# Substitutions in an antibody Fv against the ATP synthase epsilon chain

The site on the ATP synthase epsilon chain from Hyphomicrobiales posed a mixed chemical problem. Nonpolar side chains on its strands and helices lay among acidic and basic ones, so a binder had to cover hydrophobic surface while accommodating both kinds of charge.

Target sequence: MATLLFELISPERVLFSGDVRAVMLPATEGDMTVMPGHEPTIVMLNPGIVALTDAQGHGHRAFVRSGFVEITNSGVSVLAERVLPPEELTRDRLDEEILRFETMRDALRDEKARREAEFAISRLEQVKTTLSF

Starting Fv: VH: EVQLVESGGGLVQPGGSLKLSCAASGFPLGILYSNWVRQAPGKGLEWVARIFNIGYIEDTYYADSVKDRFTISRDDSKNTAYLQMNNLKTEDTAVYYCARLLFKRGSFQYYWGQGTLVTVSS VL: QTVVTQEPSLTVSPGGTVTLTCGSSTGAITTGHSVNWVQQKPGQAPRGLIGSTSRRYSGTPARFSGSLLGGKAALTLSGVQPEDEAEYYCLLPNEDSMVFGGGTKLTVL

In silico complex, binder last:
Amino acid sequence: MATLLFELISPERVLFSGDVRAVMLPATEGDMTVMPGHEPTIVMLNPGIVALTDAQGHGHRAFVRSGFVEITNSGVSVLAERVLPPEELTRDRLDEEILRFETMRDALRDEKARREAEFAISRLEQVKTTLSF
Amino acid sequence: EVQLVESGGGLVQPGGSLKLSCAASGFPLGILYSNWVRQAPGKGLEWVARIFNIGYIEDTYYADSVKDRFTISRDDSKNTAYLQMNNLKTEDTAVYYCARLLFKRGSFQYYWGQGTLVTVSS
Amino acid sequence: QTVVTQEPSLTVSPGGTVTLTCGSSTGAITTGHSVNWVQQKPGQAPRGLIGSTSRRYSGTPARFSGSLLGGKAALTLSGVQPEDEAEYYCLLPNEDSMVFGGGTKLTVL
């Protein structure tokens, strides 16, 4: 099975580093799946779930808090402000994130930015309703 | 070539204010963190503040020693980060370095400016 | 209050091998942490050497290697050169902050 090197990183931790068959990303323009042979690019992320299939076919999930993806010939790296495994993701923590995004939205003047913040809040509410991942 | 240039340091009396600037050039898309780190004479490195920005998102963090006195900000149009320092104390005397993160070779890497000296003295 | 502890000073002969360590008051440093090593020569700005615990920056000589050792992060210099005389800081980022160790002054004699 073809694989690519995938890394899921924030400044304080390396949550995953290894060969994967596929990774699904909460990109700002819509969810995207990256597989071996994907064209090099840089993609921005919404808050949400990164899902991957490792080289053995096992699924893994993590929450990312804002960031981007760098796709290169050598692999794929998710570079996020925060990365959390599902077991560290609680209802209270998601409520804090929702409040943070609501506060940002309320301070924004630009209509496009306000709509982007509303979309992020909606995605966080979805994650909150599916806490069992 | 990645470059960071700090400016705005100088001599100030206790209780005074200064605004530091960190102008960046040569950084590729995806540089999202700007940090201020200081070094008092003869002492080690001490983290001061961090700003994270992507799109409309702005997250700021401060060391306890400067919280409520210092404000980190940035101006994307000038690719410049700032540190507004109010109510300065003699213990704030230090060389202030700008440090920015860049993702390279599978890791977040810190790139440093040359520093700007702040002296708080009567 | 996280405290990051390093040896205050170490001495090594040219061509020798020395290992600097970095420990955290909150517990063992593991593969899930991202430790950074920074070099500062007298009168100069800091310079990053290693990120993500073991990954050298492009300009970092191969004689520098980062690893984990007994619940601490370690910076090993093999074949030390006179120009390696400097102060070395480890940096342990936290969720909302960053913590520097006190620094290790490396003397090459």

All structures and outcomes described here were computed, and none was tested in the laboratory. Numbering is sequential along each chain. Binder residues are marked heavy or light, and all others belong to the target. Each step modified the working design, the best one found up to that point.

1. As a variant of the starting design, heavy G30R/F52Y was predicted to be a weaker binder. Heavy Y52 kept the packing against target E81 and added a hydrogen bond to S66, while heavy position 30 made no stable contact before or after. Heavy I54 lost its contact with G67, but other contacts formed, leaving no clear explanation for the decline. The variant was dropped.

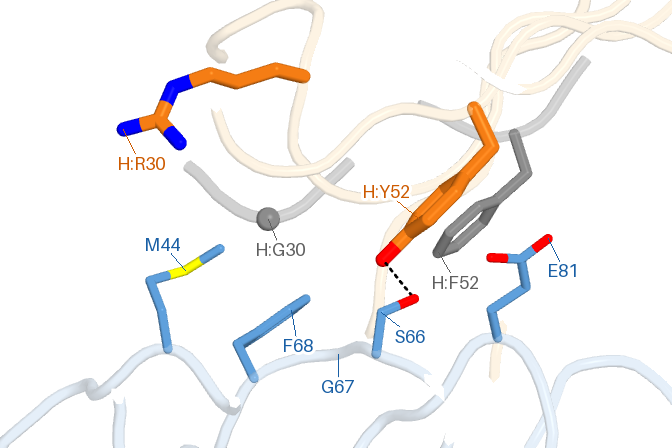
Heavy F52Y and G30R are shown near target S66, F68 and E81, with old side chains in gray, new ones in orange and target residues in blue. These views use one predicted model apiece and draw its polar contacts as dashes; a bond that most other predictions lack is treated as absent in the text.

2. The heavy Y33N/Y56V/F103I/F108M variant was compared with the working design, and its predicted binding was much worse. Heavy Y33 had rested on P11, heavy Y56 on the helical patch around F101 and L108, heavy F103 on E70, S77 and L79, and heavy F108 on I9 through P11 and L79. The variant could not be placed reliably, so its contacts were unknown. Removing so much aromatic surface probably undermined the fit, and nothing was kept.

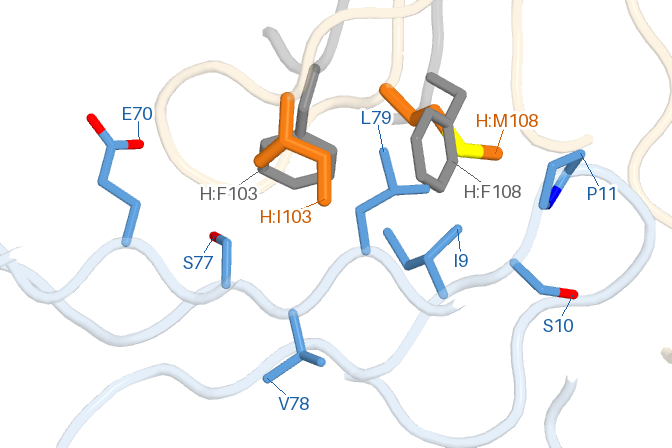
Heavy F103I and F108M are shown with target I9, P11, E70, S77 and L79.

3. Carrying heavy F103R/Y110G and light E95R/D96E, the binder was expected to attach far less firmly. Heavy R103 formed a salt bridge with E70, light E96 preserved one with R82, and heavy G110 gave up only a marginal contact with P11. Light R95, however, lost the glutamate's salt bridges to R82 and R93. Reversing a charge beside these arginines was a plausible cause, although it was not tested alone. The working design stood.

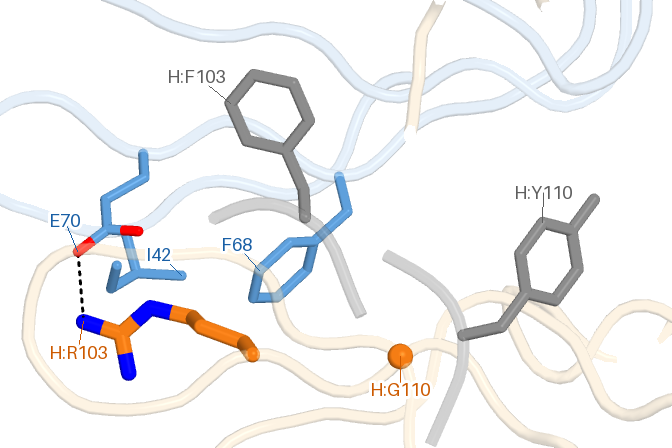
Heavy F103R and Y110G are shown with target I42, F68 and E70, with the old binder superimposed on the new pose.

4. Computed affinity after heavy F52V/D59N/F103Y and light D96S stood below that of the working design. Heavy D59 had formed salt bridges with R65 and R100, whereas asparagine offered only a hydrogen bond to R100. Light S96 lost the salt bridge to R82. Heavy V52 still met E81, and heavy Y103 lay against F68 and L79. Poorer pairing with the target's arginines may have been responsible, and the set was discarded.

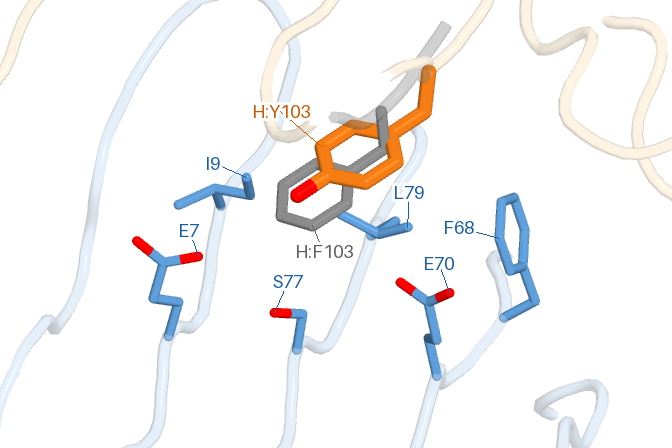
Heavy F103Y is shown with target F68, E70, S77 and L79.

5. Following heavy I54W/F108W/Y110A and light D96Q, predicted affinity decreased sharply. Heavy I54 had fitted against M44 and G67, heavy F108 had covered the surface around P11, heavy Y110 had grazed that proline, and light D96 had paired with R82. No dependable binding geometry emerged for the variant, so crowding by the tryptophans remained a conjecture. The starting design was retained.

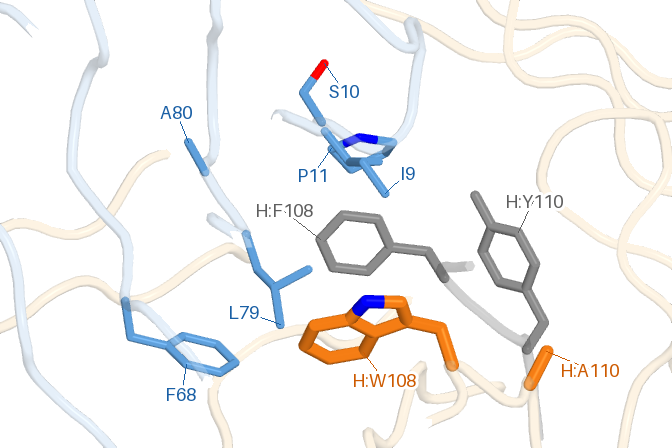
Heavy F108W and Y110A are shown with target I9, P11 and L79, with the variant superimposed on the earlier design's pose.

6. The light G32V/R55N variant was predicted to bind about as well as the working design. Light position 32 kept its hydrogen bond to V14, which joined the two backbones and needed no particular side chain. Light N55 lost the salt bridge to E7, while heavy L101 gained contact with P11. The E7 pairing therefore appeared to contribute little. Neither substitution was carried forward.

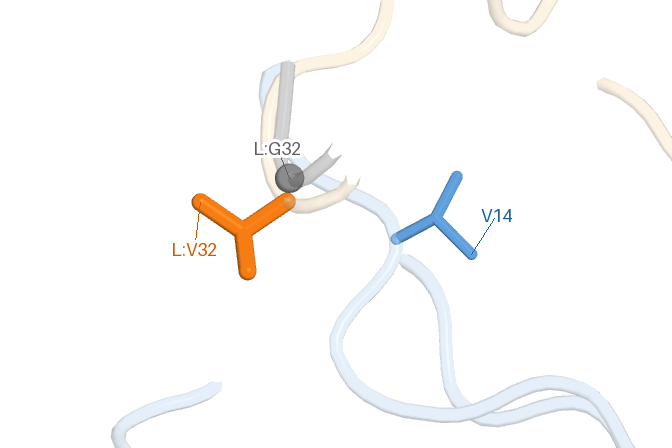
Light G32V is shown beside target V14.

7. When heavy F108Q with light S34V was assessed against the working design, its predicted binding was far better. Heavy Q108 gave up the phenylalanine's contact with L79 but stayed against I9 and P11 and added a hydrogen bond to the S10 backbone. Light S34 had made hydrogen bonds to the backbone of P11 and E12, whereas valine packed across P11, E12 and R13. An amide matched to the backbone and a compact nonpolar group covering the loop could both have helped, but their shares were not separated. This variant became the working design.

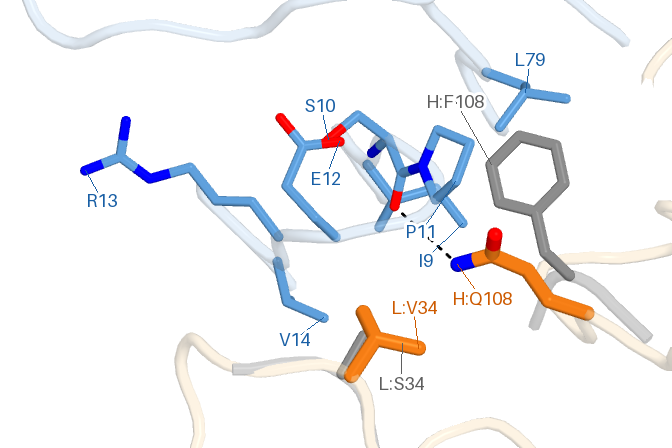
Light S34V and heavy F108Q are shown with target I9 through V14 and L79.

8. With heavy F52M and light G32E/R55S/D96N, the binder was expected to hold the target much less firmly. Heavy M52 remained against E81, and light E32 kept the backbone bond to V14. Light positions 55 and 96 lost contacts with E7 and R82 that were already faint. Heavy Y56 shifted from F101 and M104 toward K112, which may have mattered, since the local changes explained little. The variant was set aside.

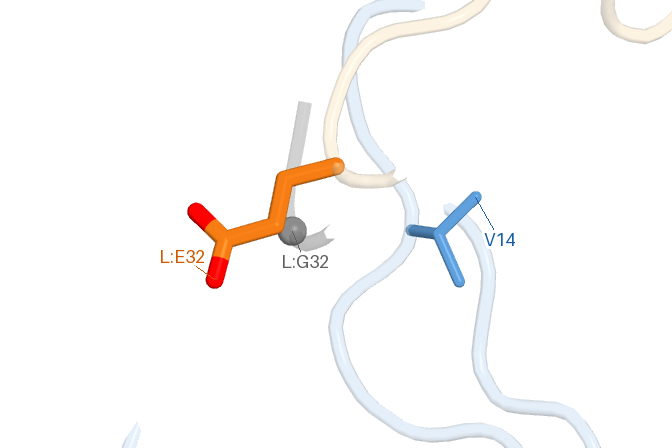
Light G32E is shown beside target V14.

9. After heavy K104G and light G32V, modelled affinity lay below that of the working design. Heavy position 104 only brushed E70 in either form, the backbone bond to V14 persisted, and light V34 gained a backbone bond to E12. These contacts did not account for the decline, and neither substitution was kept.

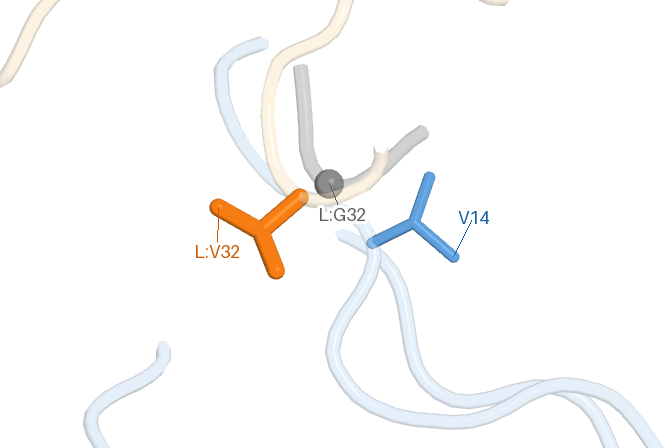
Light G32V is shown with target V14.

10. Heavy Q108Y/Y110W caused a large decrease in predicted affinity. Heavy Y108 covered I9, S10 and P11 but lacked the glutamine's hydrogen bond to the S10 backbone, and heavy W110 lost a slight contact with P11. Heavy F103 also left F68, and heavy R105 lost its backbone hydrogen bond to E70. The larger rings may have disturbed the seating of heavy CDR3. The working design was unchanged.

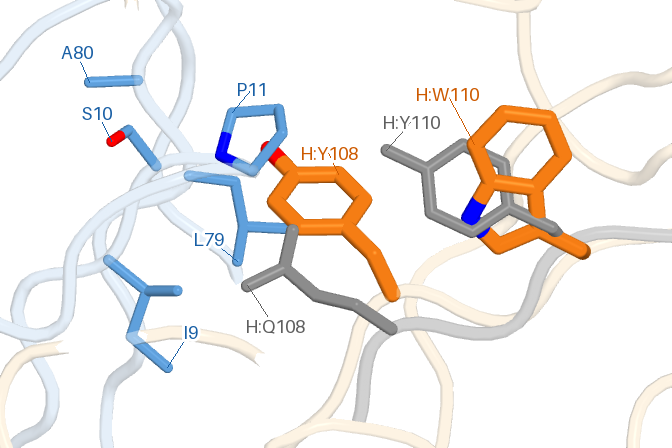
Heavy Q108Y and Y110W are shown with target I9, S10, P11 and L79.

11. As a variant of the working design, light G32V/V34A was predicted to be a much weaker binder. Light V32 kept the bond to V14. Light A34 still met E12 and R13 and gained a backbone bond to E12, but it no longer reached P11, and heavy Q108 lost its bond to S10. Because light G32V had been tolerated in step 6, albeit in another background, the shortened side chain at light 34 was the likelier cause. The pair was dropped.

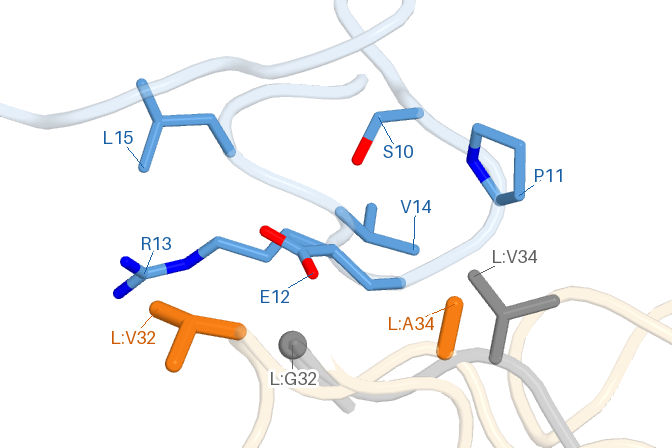
Light V34A and G32V are shown with target S10 through L15.

12. The light R55Q/E95K variant was weighed against the working design, and its computed binding was worse. Light Q55 lost only a tenuous contact with E7. Light E95 had formed salt bridges with R82 and R93, and lysine instead placed a positive charge near both. As in step 3, a basic residue seemed ill suited here, even though it removed an acid from the vicinity of E12. Heavy I54 and heavy Y56 also lost contact with M44 and F101, respectively. The variant was not adopted.

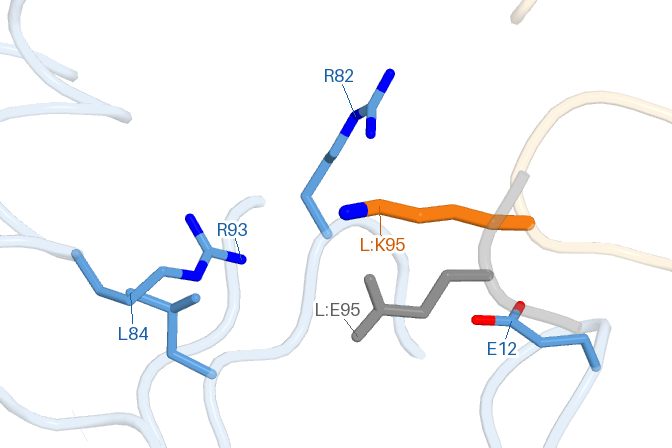
Light E95K is shown with target E12, R82, L84 and R93.

13. Carrying heavy F52N/Q108L, the binder was expected to attach less firmly. Heavy N52 still touched E81, although heavy Y56 withdrew from F101, L108 and A117. Heavy L108 packed against I9, P11 and L79, but its side chain could not hydrogen-bond to S10. Together with step 10, this suggested that packing at heavy 108 did not replace the polar contact, though neither step isolated that position. Both substitutions were discarded.

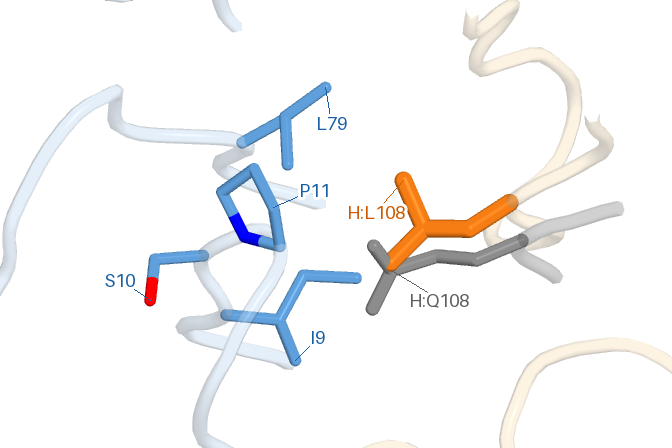
Heavy Q108L is shown with target I9, S10, P11 and L79.

14. Predicted affinity after heavy R105N and light T31W/V34G/E95H stood far below that of the working design. Heavy N105 preserved the backbone bond to E70, and light W31, like threonine, only skimmed V14. Light G34 lost the valine's packing across P11, E12 and R13. Light H95 lay against E12 and R82 without the former salt bridges. These losses echoed steps 11 and 12 and probably both contributed. The working design stood.

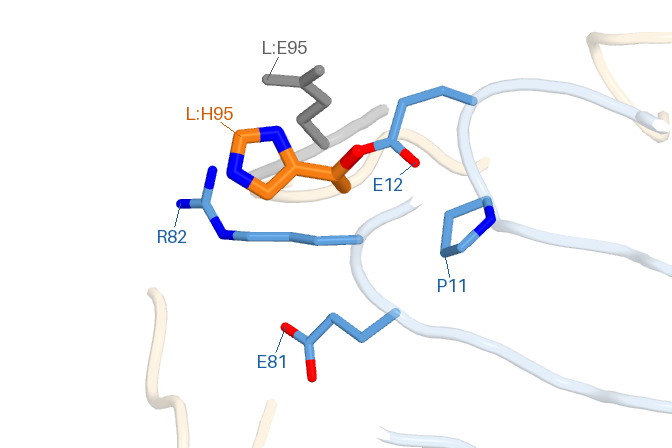
Light E95H is shown with target P11, E12, E81 and R82, with the old binder superimposed on the new pose.

15. Following heavy L29S/G30I/I54L and light T31V, predicted affinity increased relative to the working design. Heavy I30 reached F68, which neither glycine nor the arginine of step 1 had engaged. Heavy L54 kept the contacts with M44 and G67, heavy position 29 still had no stable partner, and light position 31 stayed at the fringe of V14. Nearby, heavy L32 gained contact with L79, and heavy Y33 packed against E81 and hydrogen-bonded to it, while heavy Y56 left M104. A closer fit of heavy CDR1 was a reasonable explanation, though no single substitution could be credited. All were carried forward.

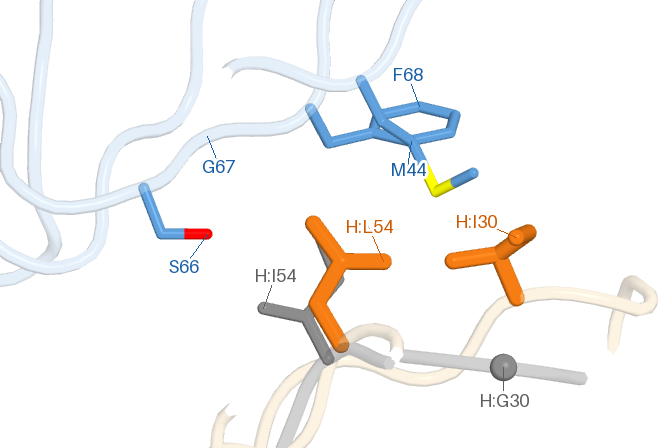
Heavy I54L and G30I are shown with target M44, S66, G67 and F68.

The best design came from step 15. It combined heavy L29S/G30I/I54L/F108Q with light T31V/S34V, had a confidently modelled interface, and was predicted to bind far better than the starting Fv.

Final Fv: VH: EVQLVESGGGLVQPGGSLKLSCAASGFPSIILYSNWVRQAPGKGLEWVARIFNLGYIEDTYYADSVKDRFTISRDDSKNTAYLQMNNLKTEDTAVYYCARLLFKRGSQQYYWGQGTLVTVSS VL: QTVVTQEPSLTVSPGGTVTLTCGSSTGAITVGHVVNWVQQKPGQAPRGLIGSTSRRYSGTPARFSGSLLGGKAALTLSGVQPEDEAEYYCLLPNEDSMVFGGGTKLTVL

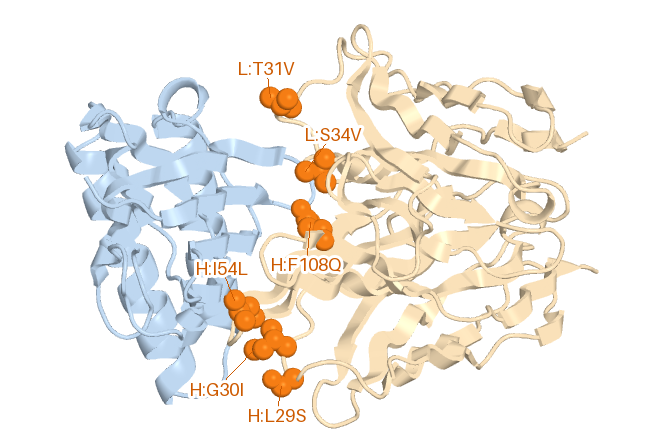
The whole final complex is shown with the target in pale blue, the binder in pale orange and the side chains that differ from the start as orange spheres.

Overall, the predictions favored nonpolar and aromatic cover for the target's hydrophobic surfaces. Heavy I30, L32, Y33 and F103 supplied it around target F68 and L79, heavy L54 at M44, and heavy Y56 and I57 on the helical patch around target F101. Acidic side chains suited the arginines, with heavy D59 facing R65 and R100 and light E95 near R82 and R93. Along target I9 to R13, the favored combination was a hydrogen-bonding glutamine at heavy 108 and a branched, nonpolar valine at light 34.

The predictions disfavored variants that removed those acids, made light 95 basic, shrank light 34, exchanged heavy Q108 for a ring or leucine, replaced heavy F52, or stripped several aromatic contacts together. Because substitutions were always made in groups, each positional preference remained an inference.